Reading a nanobody interface on a cyanobacterial histidine kinase

A tryptophan lies on a strand of the target, its broad ring among charged and polar neighbours. The target is a histidine kinase from Cyanobacteriota, possibly a single domain of it, and the binder is a nanobody. All structures and outcomes here are computed, and none has been checked by experiment.

Target sequence: MSIPCQIVVEGNPAIIYASRNGAPDKVRRILKPFLGKFCQEREAAGEYHDTPECLVAQIVVRFGFEICEDDFSNLKVSMTYDPNAEYIYSVESDLTVQVWIPEEEYRQNPALGLKGCRLLPEEGWKID

Starting nanobody: EVQLVESGGGLVQAGGSLRLSCVASGITLSGHITAWYRQPPGNERDWVATIKGSMLNYADSVKGRFTVSRDNAKNTLYLQMNSLEPEDTATYYCWDAKENIWGQGTLVTVSS

In silico complex, binder last:
Amino acid sequence: MSIPCQIVVEGNPAIIYASRNGAPDKVRRILKPFLGKFCQEREAAGEYHDTPECLVAQIVVRFGFEICEDDFSNLKVSMTYDPNAEYIYSVESDLTVQVWIPEEEYRQNPALGLKGCRLLPEEGWKID
Amino acid sequence: EVQLVESGGGLVQAGGSLRLSCVASGITLSGHITAWYRQPPGNERDWVATIKGSMLNYADSVKGRFTVSRDNAKNTLYLQMNSLEPEDTATYYCWDAKENIWGQGTLVTVSS
């Protein structure tokens, strides 16, 4: 299934783009357990603050392999939003994730980022 | 114990204005993604506006007429609605993303 998405992390300007497998049920299945484990490992190490740079890097490694399906050209990191994204996931500083849908305004001007998107309240999740 | 309570709805003539309030208790709204939604009679709930930090998003149908804001000291989310149209008739809800909770709604009726 070719559903492109983007993941953004609060506090870091990098934008992770995947060209497929970006629907909420698929992304949640992969990202939610990882974020839970990430949180536990930081607490066990005595680090109570997220480091967005580290989180971005670990998402790329873990999420990219699960989503790429052996074609790493399906994943990229950029400083610019892609107009083709069908979903954007924002990972907040408390590691909750919100799901956004780009609107026509975003399609015409992707530099708007989340400002050009509407929020899907029932698709988001928080760390358990 | 966590609650969002909307107020400020009522009957207004087309072209008029209303200001809705959503007061939070049991949580602090500062730093949260918060939003307004509305449900027209007999229809599904529609997104109206979102606040994320300093970012303010609006549905195309309300852009230029509605303004969302938050007063962190009062723990209150606001929706200023100007140039109201009959199509704006709906129950308006506030929502907090972090807790995934809704208020009970406030009815706005815009008569022609």

Numbering runs sequentially along each chain, without an antibody scheme, and that tryptophan is target W100. Each candidate edits the parent, the best binder so far, which stays in place unless predicted affinity rises.

What do K52L and M55Y do together in CDR2? Binder K52 forms a salt bridge with target E92, both old residues lie against target W100 and L114, and M55 also meets target K115.

Prediction: Predicted affinity falls sharply, and the model finds no reliable binding mode. Leucine cannot make the salt bridge and tyrosine is stiffer than methionine, so either could be responsible.

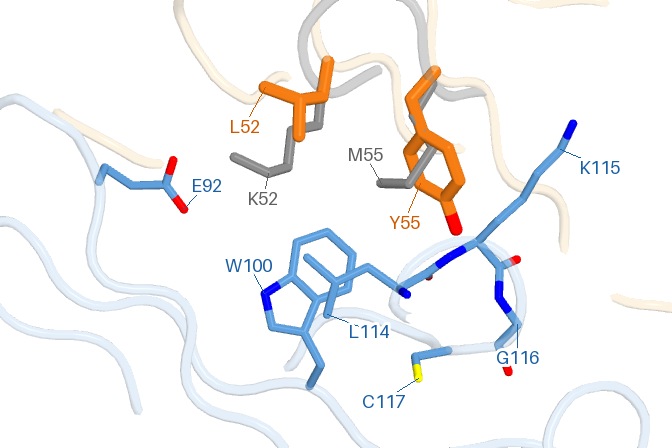
K52L and M55Y laid onto the parent's pose near target E92, W100, L114 and K115, with old side chains gray, new ones orange and target residues blue. Only one of the repeated predictions is pictured each time, with dashes for its possible hydrogen bonds; the discussion ignores those that don't recur across predictions.

What about T50L, where a small CDR2 threonine rests against target W100?

Prediction: Predicted affinity rises, and this candidate becomes the parent. L50 touches both target W100 and L119, so better nonpolar coverage may explain the gain. Other contacts shift too: binder K52 gains a salt bridge with target E10, while binder Y37 loses its hydrogen bond to the target L119 backbone.

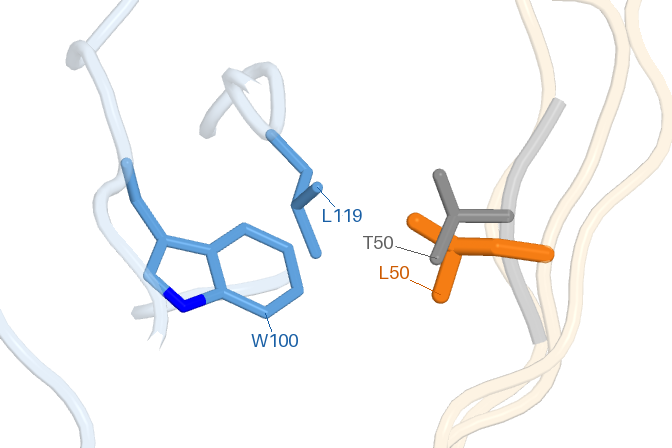
T50L beside target W100 and L119.

How does N57K fare? This CDR2 asparagine lies against target K115 and hydrogen-bonds to the backbone of target K115 and C117.

Prediction: Predicted affinity holds about level. Lysine keeps the K115 contacts, gives up the C117 bond and forms a salt bridge with target E105, plausibly an even trade.

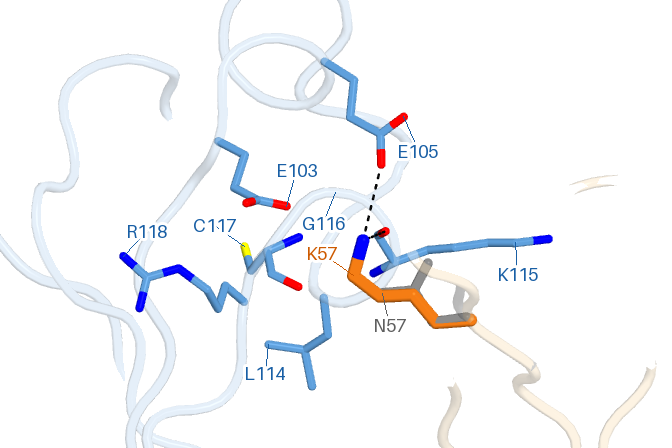
N57K near target E105, K115 and C117.

Suppose the edits are I33L and L56V? Binder I33, in CDR1, sits against target E92, Q98 and L119, while L56 in CDR2 only grazes target K115.

Prediction: There is a steep fall in predicted affinity, with no dependable placement of the binder. Leucine branches farther from the backbone than isoleucine and may fit poorly here, though the valine could also matter.

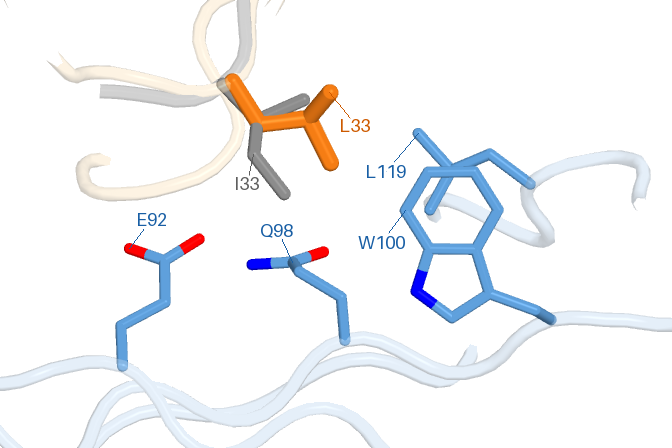
I33L among target E92, Q98, W100 and L119.

And if I33L comes with L56S? The same contacts are at stake, but serine makes position 56 small and polar.

Prediction: Predicted affinity falls just as heavily, and the complex is again uncertain. The shared leucine is the natural suspect, but both candidates also remove binder L56.

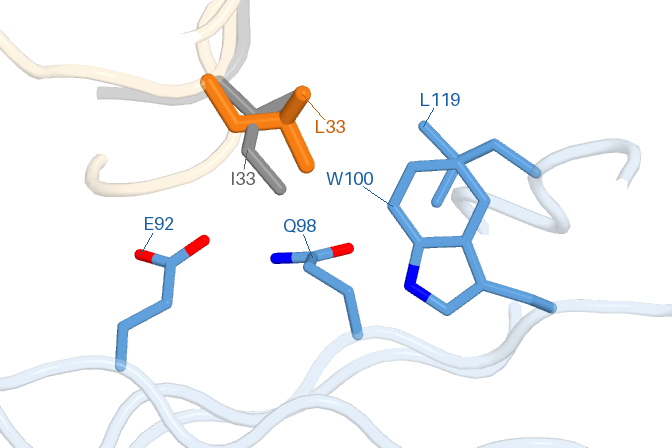
I33L with target E92, Q98, W100 and L119.

What follows from I33T with N100Q? Binder I33 meets target E92, Q98 and L119, and binder N100, in CDR3, brushes target P121.

Prediction: The pair raises predicted affinity and is carried forward. T33 hydrogen-bonds to target Q98, as binder K52 now does, and binder Q100 lightly touches target P121, G124 and W125. Binder Y37 regains its backbone bond, while K52 loses target E10 and L114. Threonine keeps isoleucine's branching and adds a hydroxyl suited to a polar neighbour, but the credit belongs to the pair.

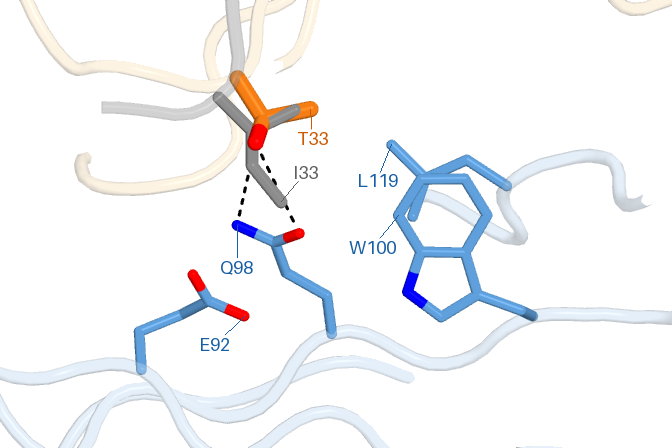
I33T near target E92, Q98, W100 and L119.

Where do L56F and E99K lead? Binder L56 now hydrogen-bonds through its backbone to target K115, and E99 in CDR3 forms a salt bridge with target K126.

Prediction: Predicted affinity drops a long way. F56 keeps the backbone bond, but K99 hardly reaches target K126. Turning an attractive charge pair into like charges is a likely cause, though it is not tested alone.

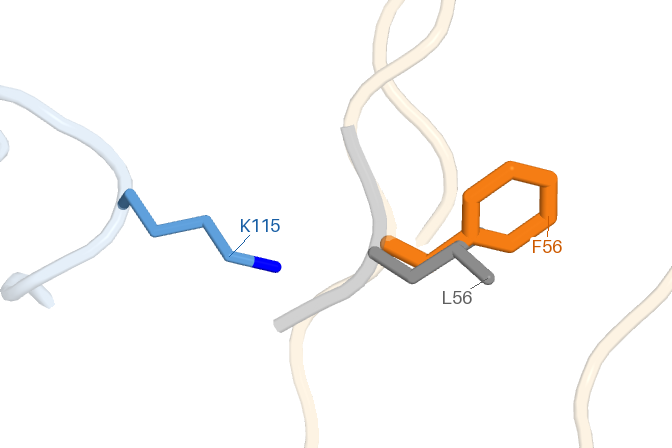
L56F beside target K115.

What of N57D with Q100A? In this parent, binder N57 hydrogen-bonds to the backbone of target L114, K115 and C117, and binder Q100 skims target P121, G124 and W125.

Prediction: A large fall in predicted affinity follows. D57 still touches target K115 but makes none of those bonds, A100 has no lasting contact, and binder Y37, W47 and M55 each lose an interaction. Aspartate cannot donate hydrogen bonds to backbone carbonyls, which may account for part of the loss.

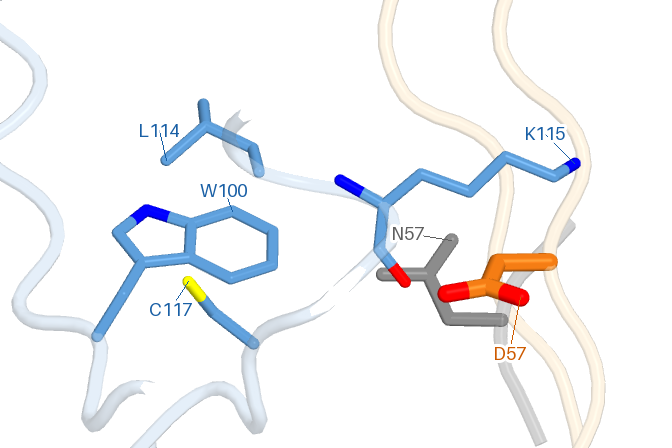
N57D near target W100, L114, K115 and C117.

What does N57G do alone, removing the side chain that bonds to the target backbone at L114, K115 and C117?

Prediction: Predicted affinity falls steeply. Glycine makes no lasting contact, and binder L56 loses its bond to target K115. The asparagine seems to help hold this part of CDR2 against the target.

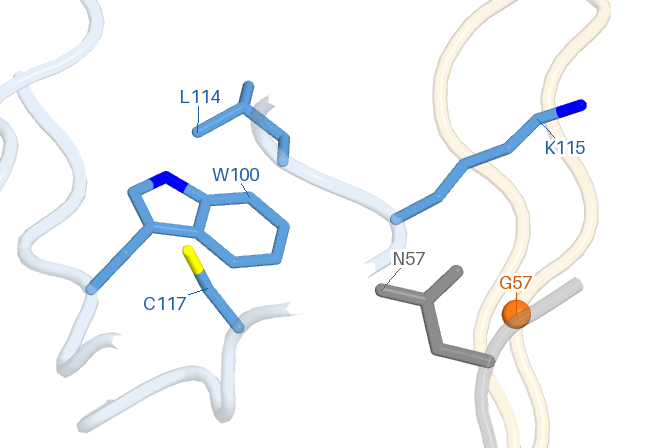
N57G with target W100, L114, K115 and C117.

What if T33L accompanies N57G? Binder T33 hydrogen-bonds to target Q98, and N57 to the backbone of target L114, K115 and C117.

Prediction: Predicted affinity lands far below the parent's, without a trustworthy pose. N57G is costly by itself, so the leucine's share is unclear, although it cannot replace threonine's hydrogen bond.

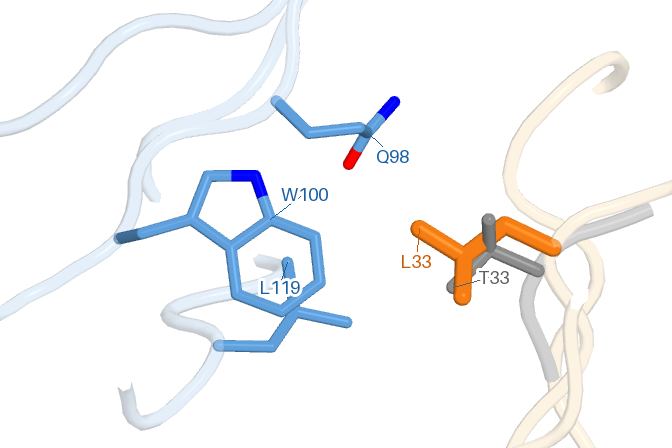
T33L near target Q98, W100 and L119.

How do M55W and N57R work together? Binder M55 lies against target W100, L114 and K115, and N57 bonds to the adjoining target backbone.

Prediction: They bring a severe fall in predicted affinity, and the model cannot place the binder with confidence. Two larger side chains so close together may crowd this surface.

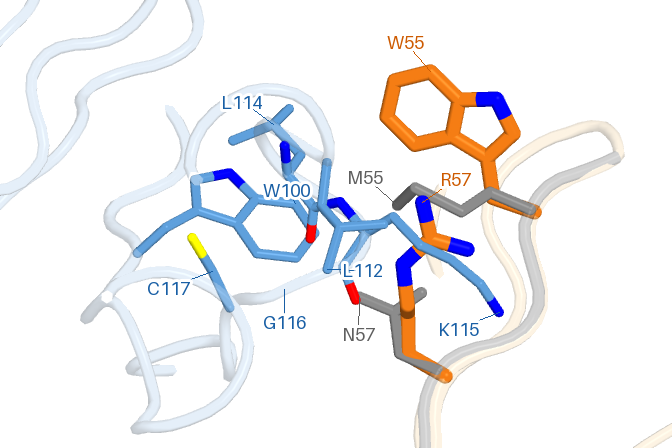
M55W and N57R laid onto the parent's pose near target W100, L114, K115 and C117.

What happens with N57H, which puts a polar ring where the amide bonds to the backbone of target L114, K115 and C117?

Prediction: Predicted affinity falls markedly, even though histidine keeps the bonds to target K115 and C117. The L114 bond goes, as does binder L56's bond to K115, but these changes do not readily explain so large a fall.

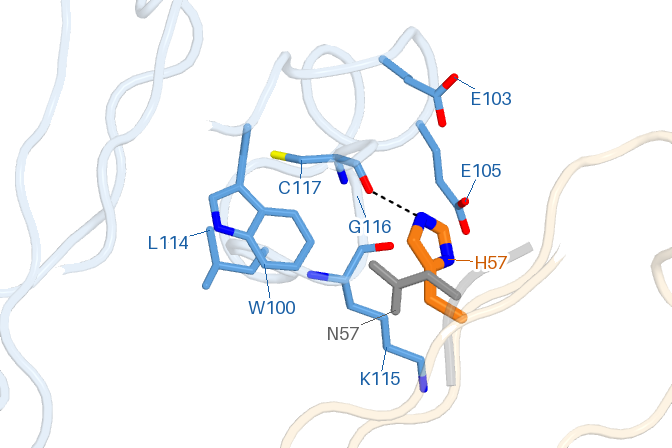
N57H near target E105, L114, K115 and C117.

And L56E, at a residue whose own backbone bonds to target K115?

Prediction: Predicted affinity is essentially unchanged. The backbone bond persists and no salt bridge appears, suggesting that this side chain contributes little. That indirectly points to the partner edits in the earlier candidates that changed position 56.

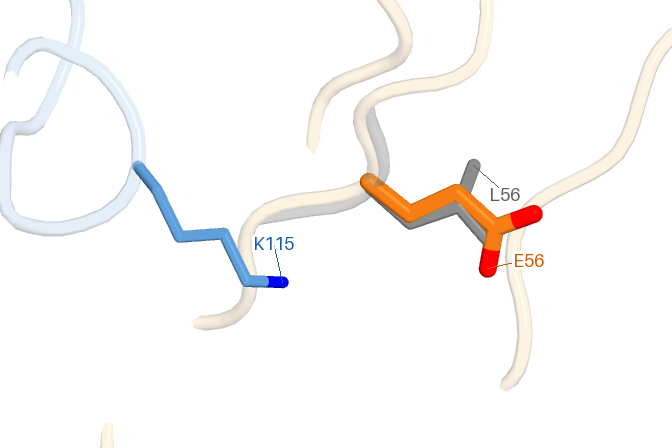
L56E beside target K115.

What is the effect of N57F, with a nonpolar ring replacing the amide that bonds to target L114, K115 and C117?

Prediction: Down goes predicted affinity, by a wide margin, and no convincing complex emerges. Phenylalanine's side chain offers no hydrogen bond to the target backbone, and its bulk may add to the trouble.

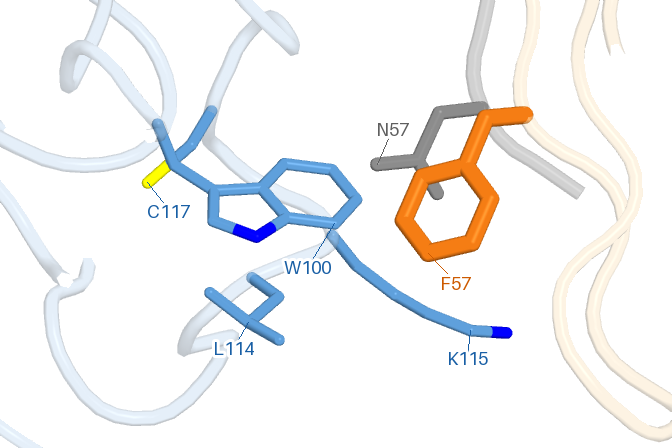
N57F with target W100, L114, K115 and C117.

How does T33H compare, given that the threonine touches and hydrogen-bonds to target Q98?

Prediction: Predicted affinity falls greatly, and the binding mode becomes uncertain. Histidine can form hydrogen bonds, so polarity alone appears insufficient. The position may need a compact side chain branched close to the backbone.

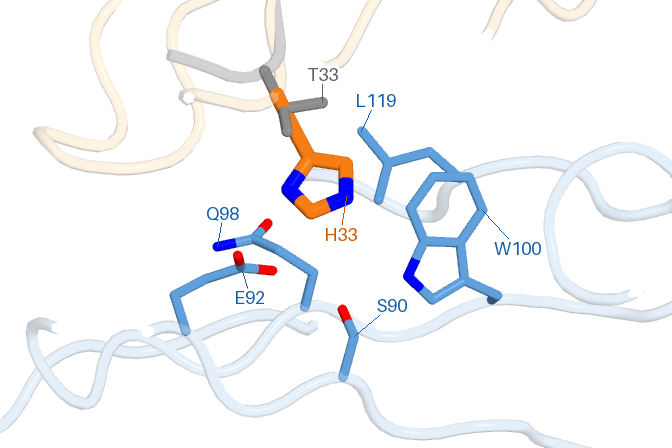
T33H among target S90, E92, Q98, W100 and L119.

What comes of T34L with L50F? Binder T34, in CDR1, has no lasting target contact, and L50 rests against target W100.

Prediction: Predicted affinity rises, giving a new parent. F50 meets target W100, now joined by binder T33, while L34 stays out of contact. Binder N57 trades its bond to target L114 for one to E105, M55 leaves W100, and L56 loses its backbone bond. Ring-to-ring contact could help, as could an indirect effect of L34, and the pair does not separate them.

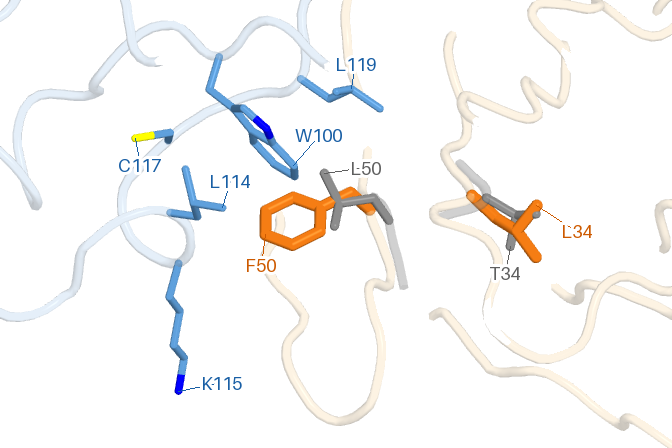
L50F and T34L, shown with target W100, L114, K115, C117 and L119.

What about L29I with F50T? Binder L29, in CDR1, makes no steady contact, and F50 lies against target W100.

Prediction: Predicted affinity stays about the same. I29 remains away from the target, T50 still touches target W100, and binder M55 returns to that ring. Binder N57 swaps target E105 for the C117 backbone. An aromatic at position 50 therefore looks dispensable here, perhaps because its neighbours compensate.

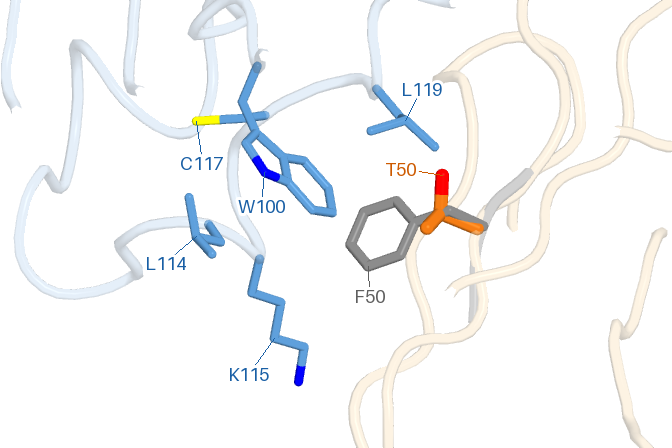
F50T near target W100, L114 and L119.

How do M55W and Q100R fare? Binder M55 touches target L114 and K115, and binder Q100 now lies against target G124 and K126.

Prediction: Predicted affinity falls. W55 keeps the same partners, while R100 hydrogen-bonds to the backbone of target P121 and G124 and touches G124, W125 and K126. The added contacts do not explain the loss. Tryptophan's bulk, or arginine's charge beside target K126, might.

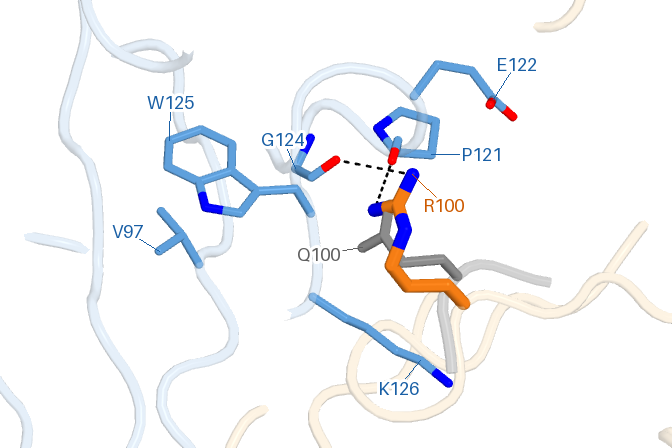
Q100R near target P121, G124, W125 and K126.

What results from T33E with F50W? Binder T33 hydrogen-bonds to target Q98, and both old residues touch target W100.

Prediction: The fall in predicted affinity is large, and the model settles on no reliable arrangement. Glutamate would bring negative charge near target E92, and both edits add bulk around target W100, so either may be at fault.

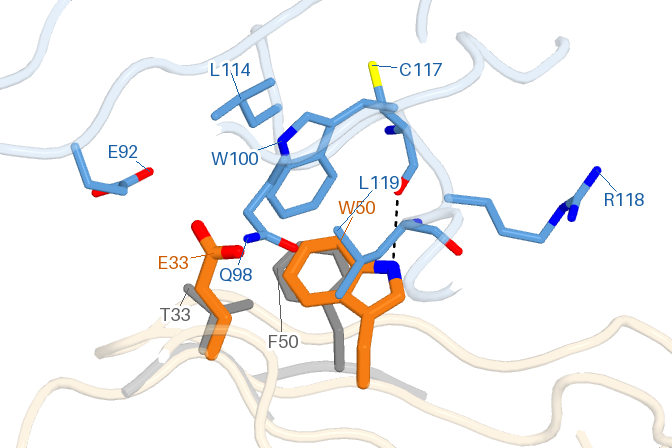
F50W and T33E near target E92, Q98, W100 and L119.

The best design overall comes from the T34L and L50F candidate and differs from the start by I33T, T34L, T50F and N100Q. Its predicted affinity is far higher than the starting nanobody's, and its interface is modelled with confidence.

Final nanobody: EVQLVESGGGLVQAGGSLRLSCVASGITLSGHTLAWYRQPPGNERDWVAFIKGSMLNYADSVKGRFTVSRDNAKNTLYLQMNSLEPEDTATYYCWDAKEQIWGQGTLVTVSS

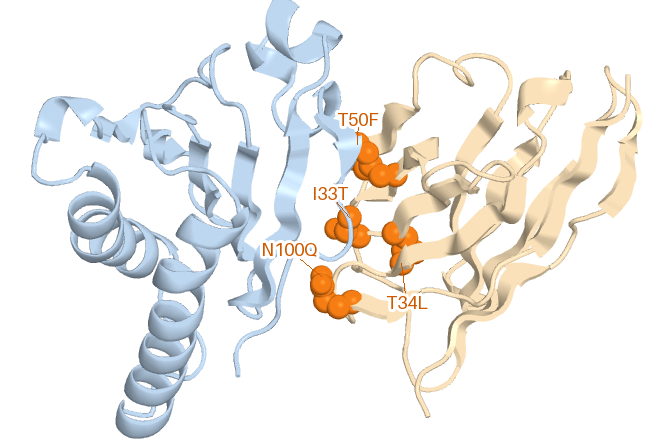
The final complex, with the target pale blue, the binder pale orange and side chains that differ from the start as orange spheres.

So what does this target want? The predictions favor covering target W100 with binder positions 33, 50 and 52. Position 33 suits a compact threonine that bonds to target Q98. Position 50 takes leucine or phenylalanine, though threonine serves in a design carrying L34 and I29. Lysine at 52 pairs with target E92, and flexible methionine at 55 lies along target L114 and K115. Position 57 needs a slender hydrogen-bond donor for the target backbone, with asparagine preferred over rings and lysine comparable in the one parent tested.

Around this centre, binder Y37, W47, W95 and W102 supply aromatic contacts along target R118 to E122, binder Q100 meets target G124 and K126, and binder K63 and K98 pair with target E105 and D94. Of these, only position 100 is varied, so the others' roles are inferred from the modelled structure.

The predictions argue against histidine at 33 and against glycine, histidine or phenylalanine at 57. On the weaker evidence of paired edits, they also discourage leucine or glutamate at 33, aspartate or arginine at 57, large aromatics at 55, tryptophan at 50, removing the charge at 52, and placing positive charge near target K126.